# Antibody Fv mutations against ribosome-binding factor A

The target was ribosome-binding factor A from Planctomycetota, possibly a single domain of it.

Target sequence: MPNRRQERMARVIKEAVSDIINNHLQDPRIEGFISVTEVKTEPDLKSAEVYISIMAENDIKQRLSYTAIQHAVGRIQALLGDYIESRYCPHLYLHLDERMKKTMETMRLIDEVSKEFKKESDTDSETESEEEEK

Starting Fv, numbered sequentially along each chain: VH: EVQLLESGPGLVKPSQTLSLTCTVSGGSISSIEYLWSWIRQHPGKGLEWIGYIFLNVGARYNPSLKSRVAMSVDTSKNQFSLTLSSVTAADTAVYYCARTDTELLSFDIWGQGTLVTVSS VL: DIQMTQSPSSLSASVGDRVTIACRASQSVHKFLNWYQQKPGKAPKLLIYAASNLQSGVPSRFSGSGSGTDFTLTISSVRPEDFATYFCQQGLSLPLTFGQGTKVDIK

Computed backbone of the complex, before any changes:
Amino acid sequence: MPNRRQERMARVIKEAVSDIINNHLQDPRIEGFISVTEVKTEPDLKSAEVYISIMAENDIKQRLSYTAIQHAVGRIQALLGDYIESRYCPHLYLHLDERMKKTMETMRLIDEVSKEFKKESDTDSETESEEEEK
Amino acid sequence: EVQLLESGPGLVKPSQTLSLTCTVSGGSISSIEYLWSWIRQHPGKGLEWIGYIFLNVGARYNPSLKSRVAMSVDTSKNQFSLTLSSVTAADTAVYYCARTDTELLSFDIWGQGTLVTVSS
Amino acid sequence: DIQMTQSPSSLSASVGDRVTIACRASQSVHKFLNWYQQKPGKAPKLLIYAASNLQSGVPSRFSGSGSGTDFTLTISSVRPEDFATYFCQQGLSLPLTFGQGTKVDIK
Repeated sequence: MPNRRQERMARVIKEAVSDIINNHLQDPRIEGFISVTEVKTEPDLKSAEVYISIMAENDIKQRLSYTAIQHAVGRIQALLGDYIESRYCPHLYLHLDERMKKTMETMRLIDEVSKEFKKESDTDSETESEEEEK
Repeated sequence: EVQLLESGPGLVKPSQTLSLTCTVSGGSISSIEYLWSWIRQHPGKGLEWIGYIFLNVGARYNPSLKSRVAMSVDTSKNQFSLTLSSVTAADTAVYYCARTDTELLSFDIWGQGTLVTVSS
Repeated sequence: DIQMTQSPSSLSASVGDRVTIACRASQSVHKFLNWYQQKPGKAPKLLIYAASNLQSGVPSRFSGSGSGTDFTLTISSVRPEDFATYFCQQGLSLPLTFGQGTKVDIK
């Protein structure tokens, strides 16, 4: 069970890393909607696992953005010190969180199935559906 | 050993477009560790960063020049290029290409520089 | 834009002197501060990166220090080949900006 210090540090890291990635990285590969979805701090506060969601135009652009962010981890680490008022700045380990992307893909598939079901219903009850659509 | 060399016309007339090419030898322009910059030095003045590019993915430019500048990469020739439109005498400078570290944004390798004079 | 101001603009030194050049940023650049040496008619050469790290092939008489807004380049015992112009440059934010330069001349 994380203690209060771990929870406070995770919140600070989450806000700091989000601000750094969105406002202080200058690599042209970084694009899309980028958010820090989860931060897990170790009990000793010496390291943290940081999960990043990247919603980009396509999978190639997502991978380019993630690659650039990973390559910039040293820069993120250096800037993190401005946001932390603790003696120790945790070492960051970055991970790609694809859960949001998978959720949106599932919702899109549900929407397509709903349209097919409605189309079959309209065909069987053509009189009712056509009058409404016209 | 990685080396950079600028090439292009040394004299450009006002209102024309300045075009320069940097040839990279001894290394690949396709490295994920580097950006590729243009920097200029006006006579009697300091250095001014013009912009940098990552392959054909994206570029960033100095806001003071953004409306007039474009950069591109030709990976098959291991080259990157600069165009600066609507030049004036104020664009007279020595132009350098430079390899740029993506993390530090330092310029660890420079070309020899080429003087471009804008004159009637 | 982050403005970089160097002091002095020029100085004279004798071989063997300790030379110190200051660079001040208009806002914090953390450790993203680089130093370059430029000899007449030549391109700049990277000396120090990230405030205090010596570039490969640069003599150990060069050192850098500082963080945030105030930075120093030091030549512990200047050599004839060190008479040049020195520039600082911030690598934190765009546009990337340089100091105006410090010329080190023979006294």

All structures and effects reported here were computed by structure prediction, and none was measured.

## Heavy-chain E103D with light-chain H30Y/G91D

Heavy-chain E103, in CDR-H3, lay against target G74 and hydrogen-bonded with R75. Light-chain H30 contacted target L79 and hydrogen-bonded to D82, while the backbone of light-chain G91 bonded to target R75.

According to the prediction, E103D/H30Y/G91D made the binder far worse at holding the target. The candidate could not be placed reliably, so its contacts were unknown. All three mutations lay along one target helix, where shortened reach or added bulk may have disrupted the hydrogen bonds, but none could be singled out.

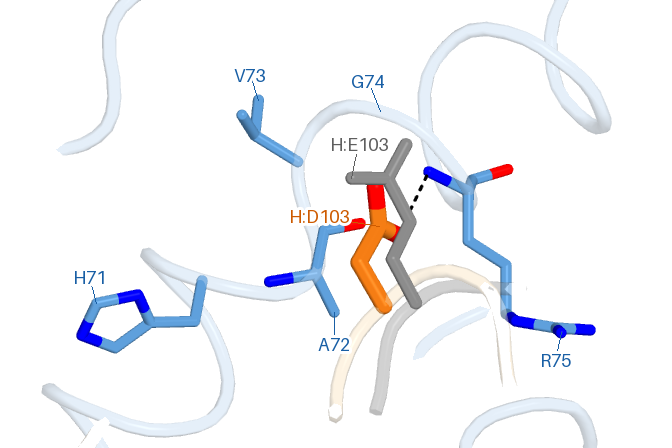
Heavy-chain E103D near target H71 to R75, with the old side chain gray, the new one orange and target residues blue. These views use one predicted model apiece and draw its polar contacts as dashes; the text goes by what most predictions agree on, which may be fewer bonds.

## Heavy-chain E103W with light-chain S93T

Heavy-chain E103 contacted target G74 and R75, whereas light-chain S93 only grazed target Q26 and R75.

Grafting E103W/S93T onto the baseline left its predicted grip about unchanged. The tryptophan lay against target A72, G74 and R75, keeping the hydrogen bond from its own backbone but losing the one to the R75 backbone. Light-chain T93 remained peripheral, and light-chain L92 gained a backbone bond to target Q26. These gains may have offset the loss. The starting design remained the baseline.

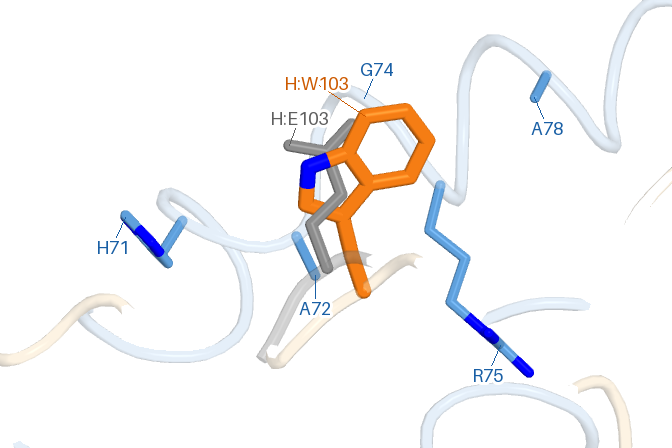
Heavy-chain E103W near target H71, A72, G74, R75 and A78.

## Heavy-chain L35A with light-chain G91H

Heavy-chain L35, in CDR-H1, rested on P28 in a target loop. Light-chain G91 reached target R75 through its backbone.

L35A/G91H left the modelled hold on the target far looser than the baseline's, and no dependable complex emerged. Alanine may have removed nonpolar support for the proline, or histidine may have crowded the approach of R75. Both candidates that replaced G91 fared badly, although each carried other mutations.

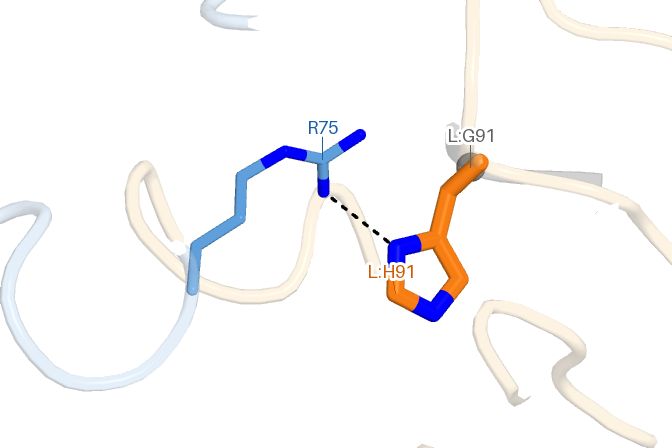
Light-chain G91H beside target R75.

## Heavy-chain G58Y

Heavy-chain G58, in CDR-H2, made only marginal contact with target P28.

Introduced into this binder, G58Y was a large setback for predicted binding. The position of the Fv on the target became uncertain. The large ring was possibly hard to accommodate among the neighbouring side chains present in this baseline.

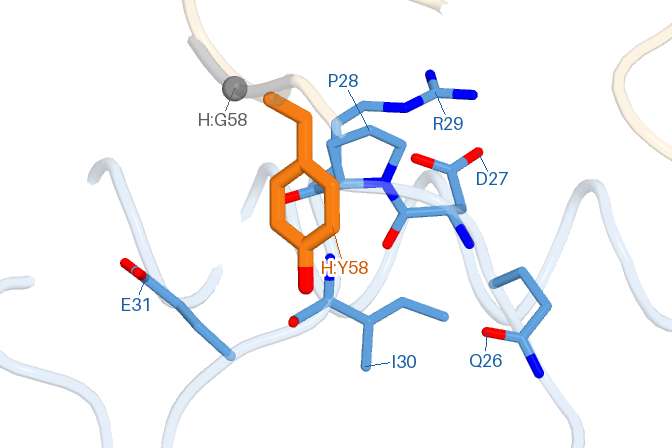
Heavy-chain G58Y laid onto the earlier design's pose, near target Q26 to E31.

## Light-chain F32I

Light-chain F32, in CDR-L1, covered R75, A78 and L79 on the target helix.

The prediction indicated that F32I made the binder much worse at holding the target, and it offered no trustworthy binding mode. Isoleucine is also hydrophobic, but its shorter, branched side chain probably could not replace a flat ring spread across this helical surface.

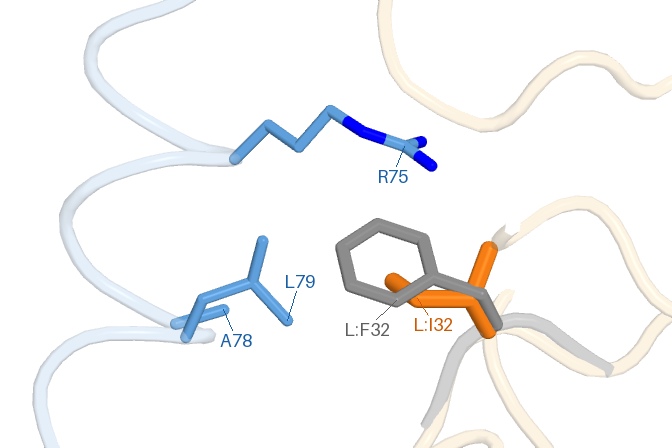
Light-chain F32I laid onto the earlier design's pose, near target R75, A78 and L79.

## Heavy-chain F54I with light-chain L92V

Heavy-chain F54 lay against target R29, and the backbone of light-chain L92 hydrogen-bonded to target R75.

Adding F54I/L92V to the baseline greatly loosened its computed grip, leaving the complex poorly defined. Isoleucine cannot make the cation–π interaction that an aromatic ring can offer arginine, and the β-branched valine might have shifted the CDR-L3 backbone. Either mutation could have been responsible.

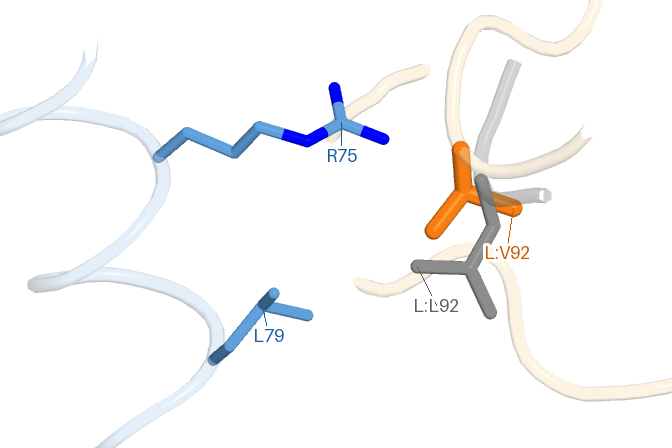
Light-chain L92V near target R75 and L79.

## Heavy-chain F54H

The contact between heavy-chain F54 and target R29 was next altered on its own.

F54H left the predicted hold much looser than the baseline's, with no reliable placement of the Fv. Histidine keeps a ring but is smaller and more polar. Together with the preceding candidate, this suggested that R29 was best matched by a broad, nonpolar aromatic face.

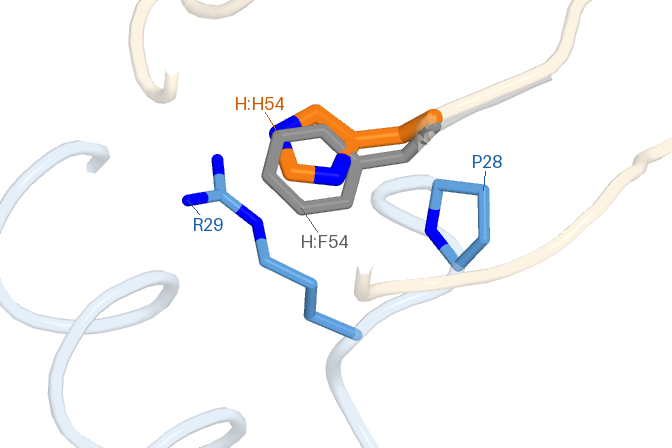
Heavy-chain F54H laid onto the earlier design's pose, near target P28 and R29.

## Heavy-chain T102Y

Heavy-chain T102, in CDR-H3, lightly brushed target D27, R29 and H71.

In this binder, T102Y was a major setback for modelled binding, and its contacts could not be established. Threonine sat between the target loop and helix, where there was probably too little room for tyrosine. The starting design was still the baseline.

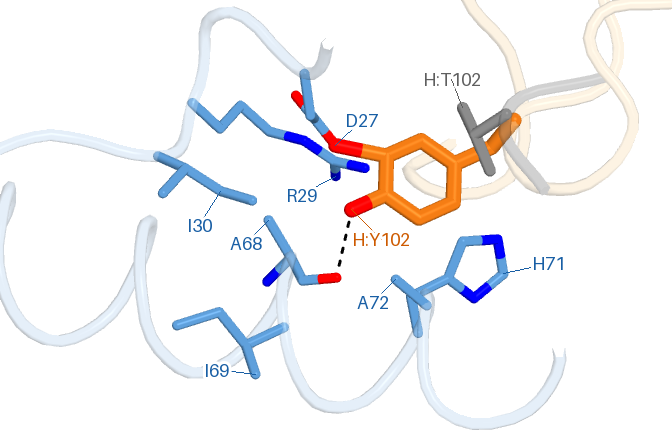
Heavy-chain T102Y near target D27, R29, I30, A68, I69, H71 and A72.

## Heavy-chain L35F/G58Y

Heavy-chain L35 rested on target P28, which heavy-chain G58 scarcely reached.

According to the prediction, L35F/G58Y made the binder better at holding the target, and this candidate became the baseline. F35 spanned target D27, P28 and R29, while Y58 contacted P28, R29 and L64 and hydrogen-bonded to E31. Heavy-chain I32 gained contact with target T67. Heavy-chain V57 lost target R29 and L64, and light-chain F32 lost target L79.

Because G58Y alone had been strongly unfavorable, L35F accounted for the difference between those two candidates. Its wider coverage of the loop may have stabilized an arrangement that accommodated the tyrosine.

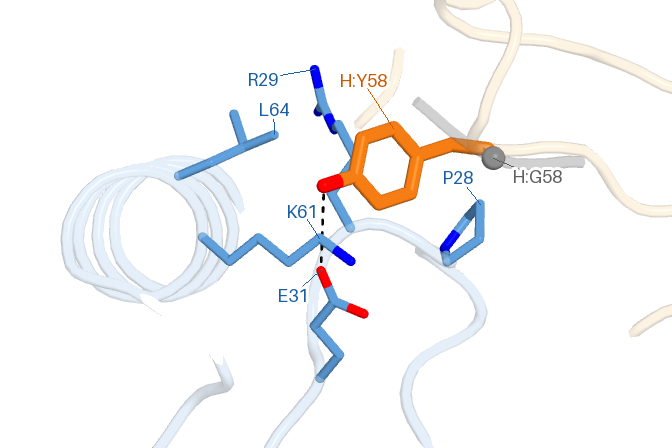
Heavy-chain G58Y near target P28, R29, E31, K61 and L64.

## Heavy-chain I32V

Heavy-chain I32 bonded to target R29 through its backbone and touched target T67 and H71.

Grafting I32V onto the baseline left the expected grip essentially unchanged. Valine kept the R29 bond and the T67 contact but lost H71, suggesting that the extra methyl group of isoleucine contributed little. The mutation was not carried forward.

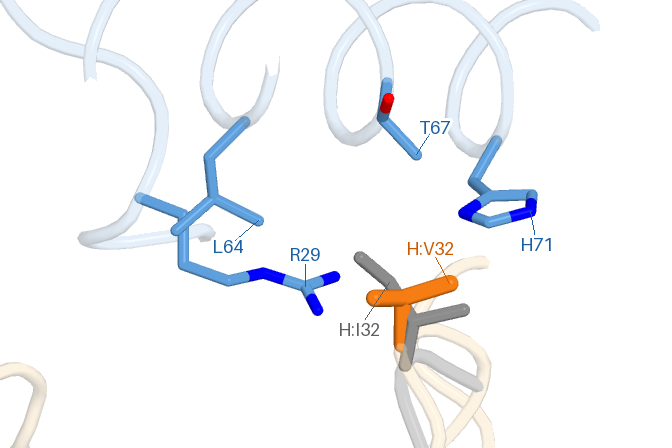
Heavy-chain I32V near target R29, L64, T67 and H71.

## Heavy-chain I32T/E33D with light-chain S93E

Heavy-chain I32 contacted target R29, T67 and H71. Heavy-chain E33 only skimmed target H71, as light-chain S93 did target Q26.

I32T/E33D/S93E left the predicted hold tighter than the baseline's, and all three mutations were retained. T32 no longer rested on T67 but made backbone hydrogen bonds to both R29 and H71. D33 also bonded to H71, while E93 stayed marginal. Short polar side chains plausibly suited the histidine, whose ring can donate and accept hydrogen bonds, although the individual contributions were not separated.

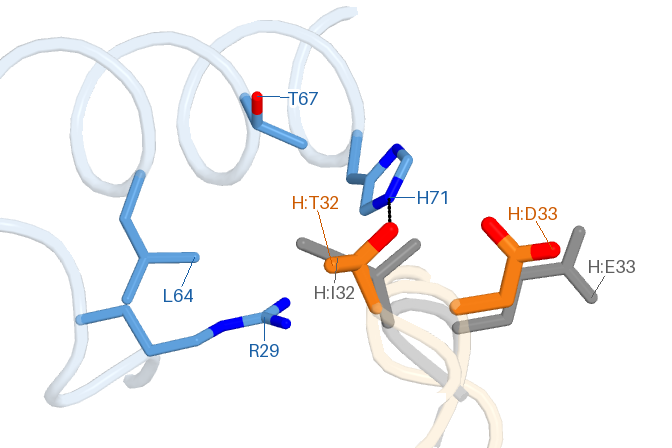
Heavy-chain I32T/E33D near target R29, L64, T67 and H71.

## Heavy-chain T32S/Y58T/T102D

In the heavy chain, T32 bonded to target R29 and H71, Y58 engaged target P28, R29, E31 and L64, and T102 made only light contacts.

Introduced together, T32S/Y58T/T102D were a setback for predicted binding and were discarded. D102 formed a salt bridge with target R29 and a hydrogen bond to H71, heavy-chain Y52 gained contact with target P28, and light-chain L94 bonded to target Q26. However, S32 and heavy-chain D33 both lost their bonds to H71, and T58 kept only P28. Heavy-chain E103 also lost target G74 and its bond to the R75 backbone. These losses along the helix may have outweighed the new salt bridge.

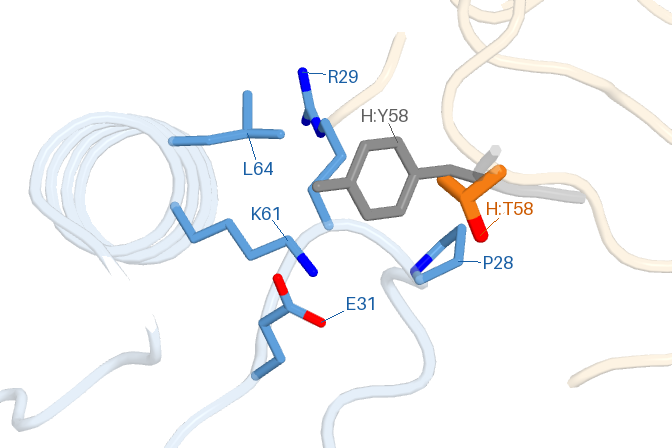
Heavy-chain Y58T near target P28, R29, E31, K61 and L64.

## Light-chain H30F

Light-chain H30 lay against target L79 and D82 and hydrogen-bonded to the latter.

By the prediction, H30F made the binder far worse at holding the target, with no credible docked arrangement. Phenylalanine cannot donate a side-chain hydrogen bond to aspartate. The earlier candidate containing H30Y had also fared badly, so both the size and the polarity of histidine may have mattered.

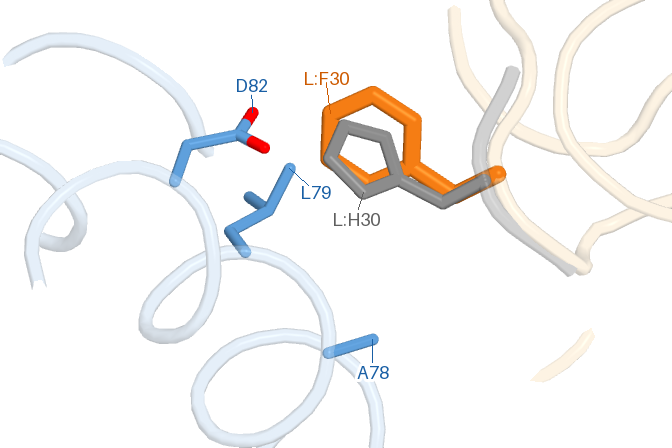
Light-chain H30F near target A78, L79 and D82.

## Heavy-chain Y58G

Heavy-chain Y58 covered target P28, R29 and L64 and hydrogen-bonded to target E31.

Applying Y58G to the baseline left its computed grip about the same, and Y58 was kept. Glycine only grazed P28. Heavy-chain V57 regained target L64, while heavy-chain F35 and L105 lost target R29 and Q26, respectively. Despite its broad contacts, the tyrosine appeared dispensable here, which suggested that L35F may have supplied much of their joint gain.

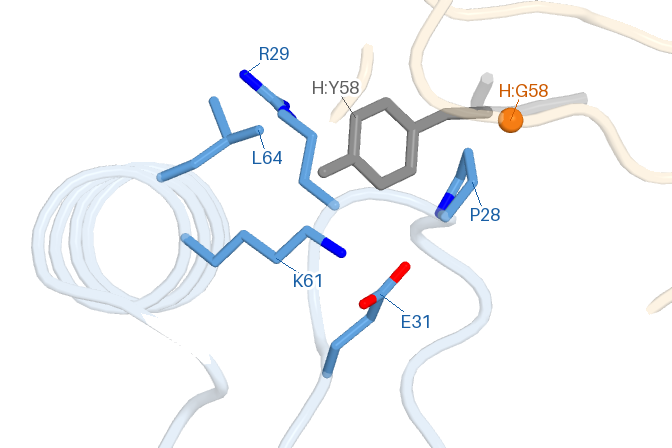
Heavy-chain Y58G near target P28, R29, E31, K61 and L64.

## Heavy-chain L55G

Heavy-chain L55, in CDR-H2, had no persistent contact with the target.

L55G left the modelled hold tighter than the baseline's and was retained. Glycine made no lasting contact either, although heavy-chain Y58 now also lay against target E31. The contacts did not clearly explain the gain. Greater backbone freedom may have let CDR-H2 settle more favorably.

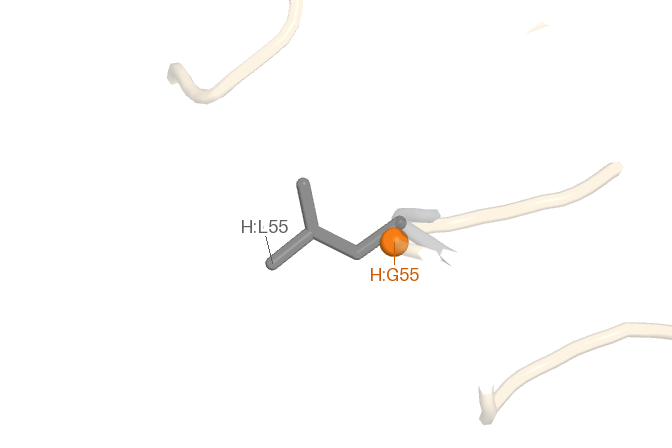
Close-up of heavy-chain L55G, with no target residue near enough to be drawn.

## Final design and the target's preferences

The best design carried heavy-chain I32T/E33D/L35F/L55G/G58Y and light-chain S93E. It was predicted to bind far better than the starting Fv, with moderate confidence in the interface.

Final sequence: VH: EVQLLESGPGLVKPSQTLSLTCTVSGGSISSTDYFWSWIRQHPGKGLEWIGYIFGNVYARYNPSLKSRVAMSVDTSKNQFSLTLSSVTAADTAVYYCARTDTELLSFDIWGQGTLVTVSS VL: DIQMTQSPSSLSASVGDRVTIACRASQSVHKFLNWYQQKPGKAPKLLIYAASNLQSGVPSRFSGSGSGTDFTLTISSVRPEDFATYFCQQGLELPLTFGQGTKVDIK

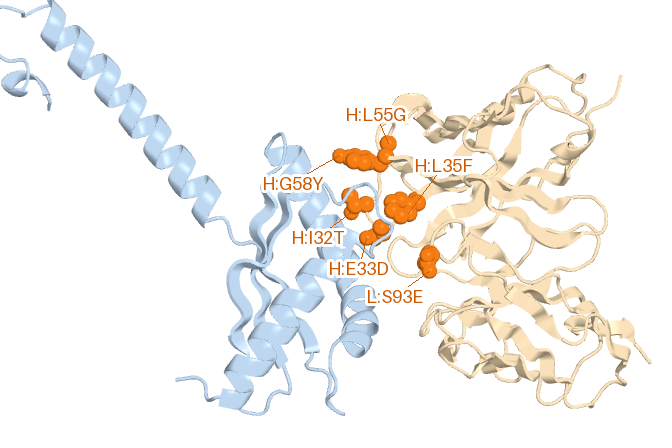
The whole final complex, with the target pale blue, the binder pale orange and side chains that differ from the start as orange spheres.

At the target loop from Q26 to E31, the predictions favored phenylalanine at heavy-chain positions 35 and 54, covering P28 and R29. Heavy-chain Y52, R60 and L105 and light-chain L94 also contacted this loop but were never varied. Heavy-chain Y58 was optional and was accommodated only in candidates carrying F35, while glycine was preferred to leucine at heavy-chain position 55.

Along the target helix, the predictions favored short polar residues facing H71, as in heavy-chain T32 and D33, together with light-chain H30 at D82 and the ring of light-chain F32 over R75 and A78. Target R75 was held by backbone bonds from light-chain G91 and L92 and from heavy-chain position 103, where tryptophan was tolerated in place of glutamate.

The predictions argued against bulk at heavy-chain position 102 and against replacing heavy-chain F54, light-chain H30 or light-chain F32, even with similar residues. Changes at light-chain G91 and L92 were also suspect, though they were tested only in combinations.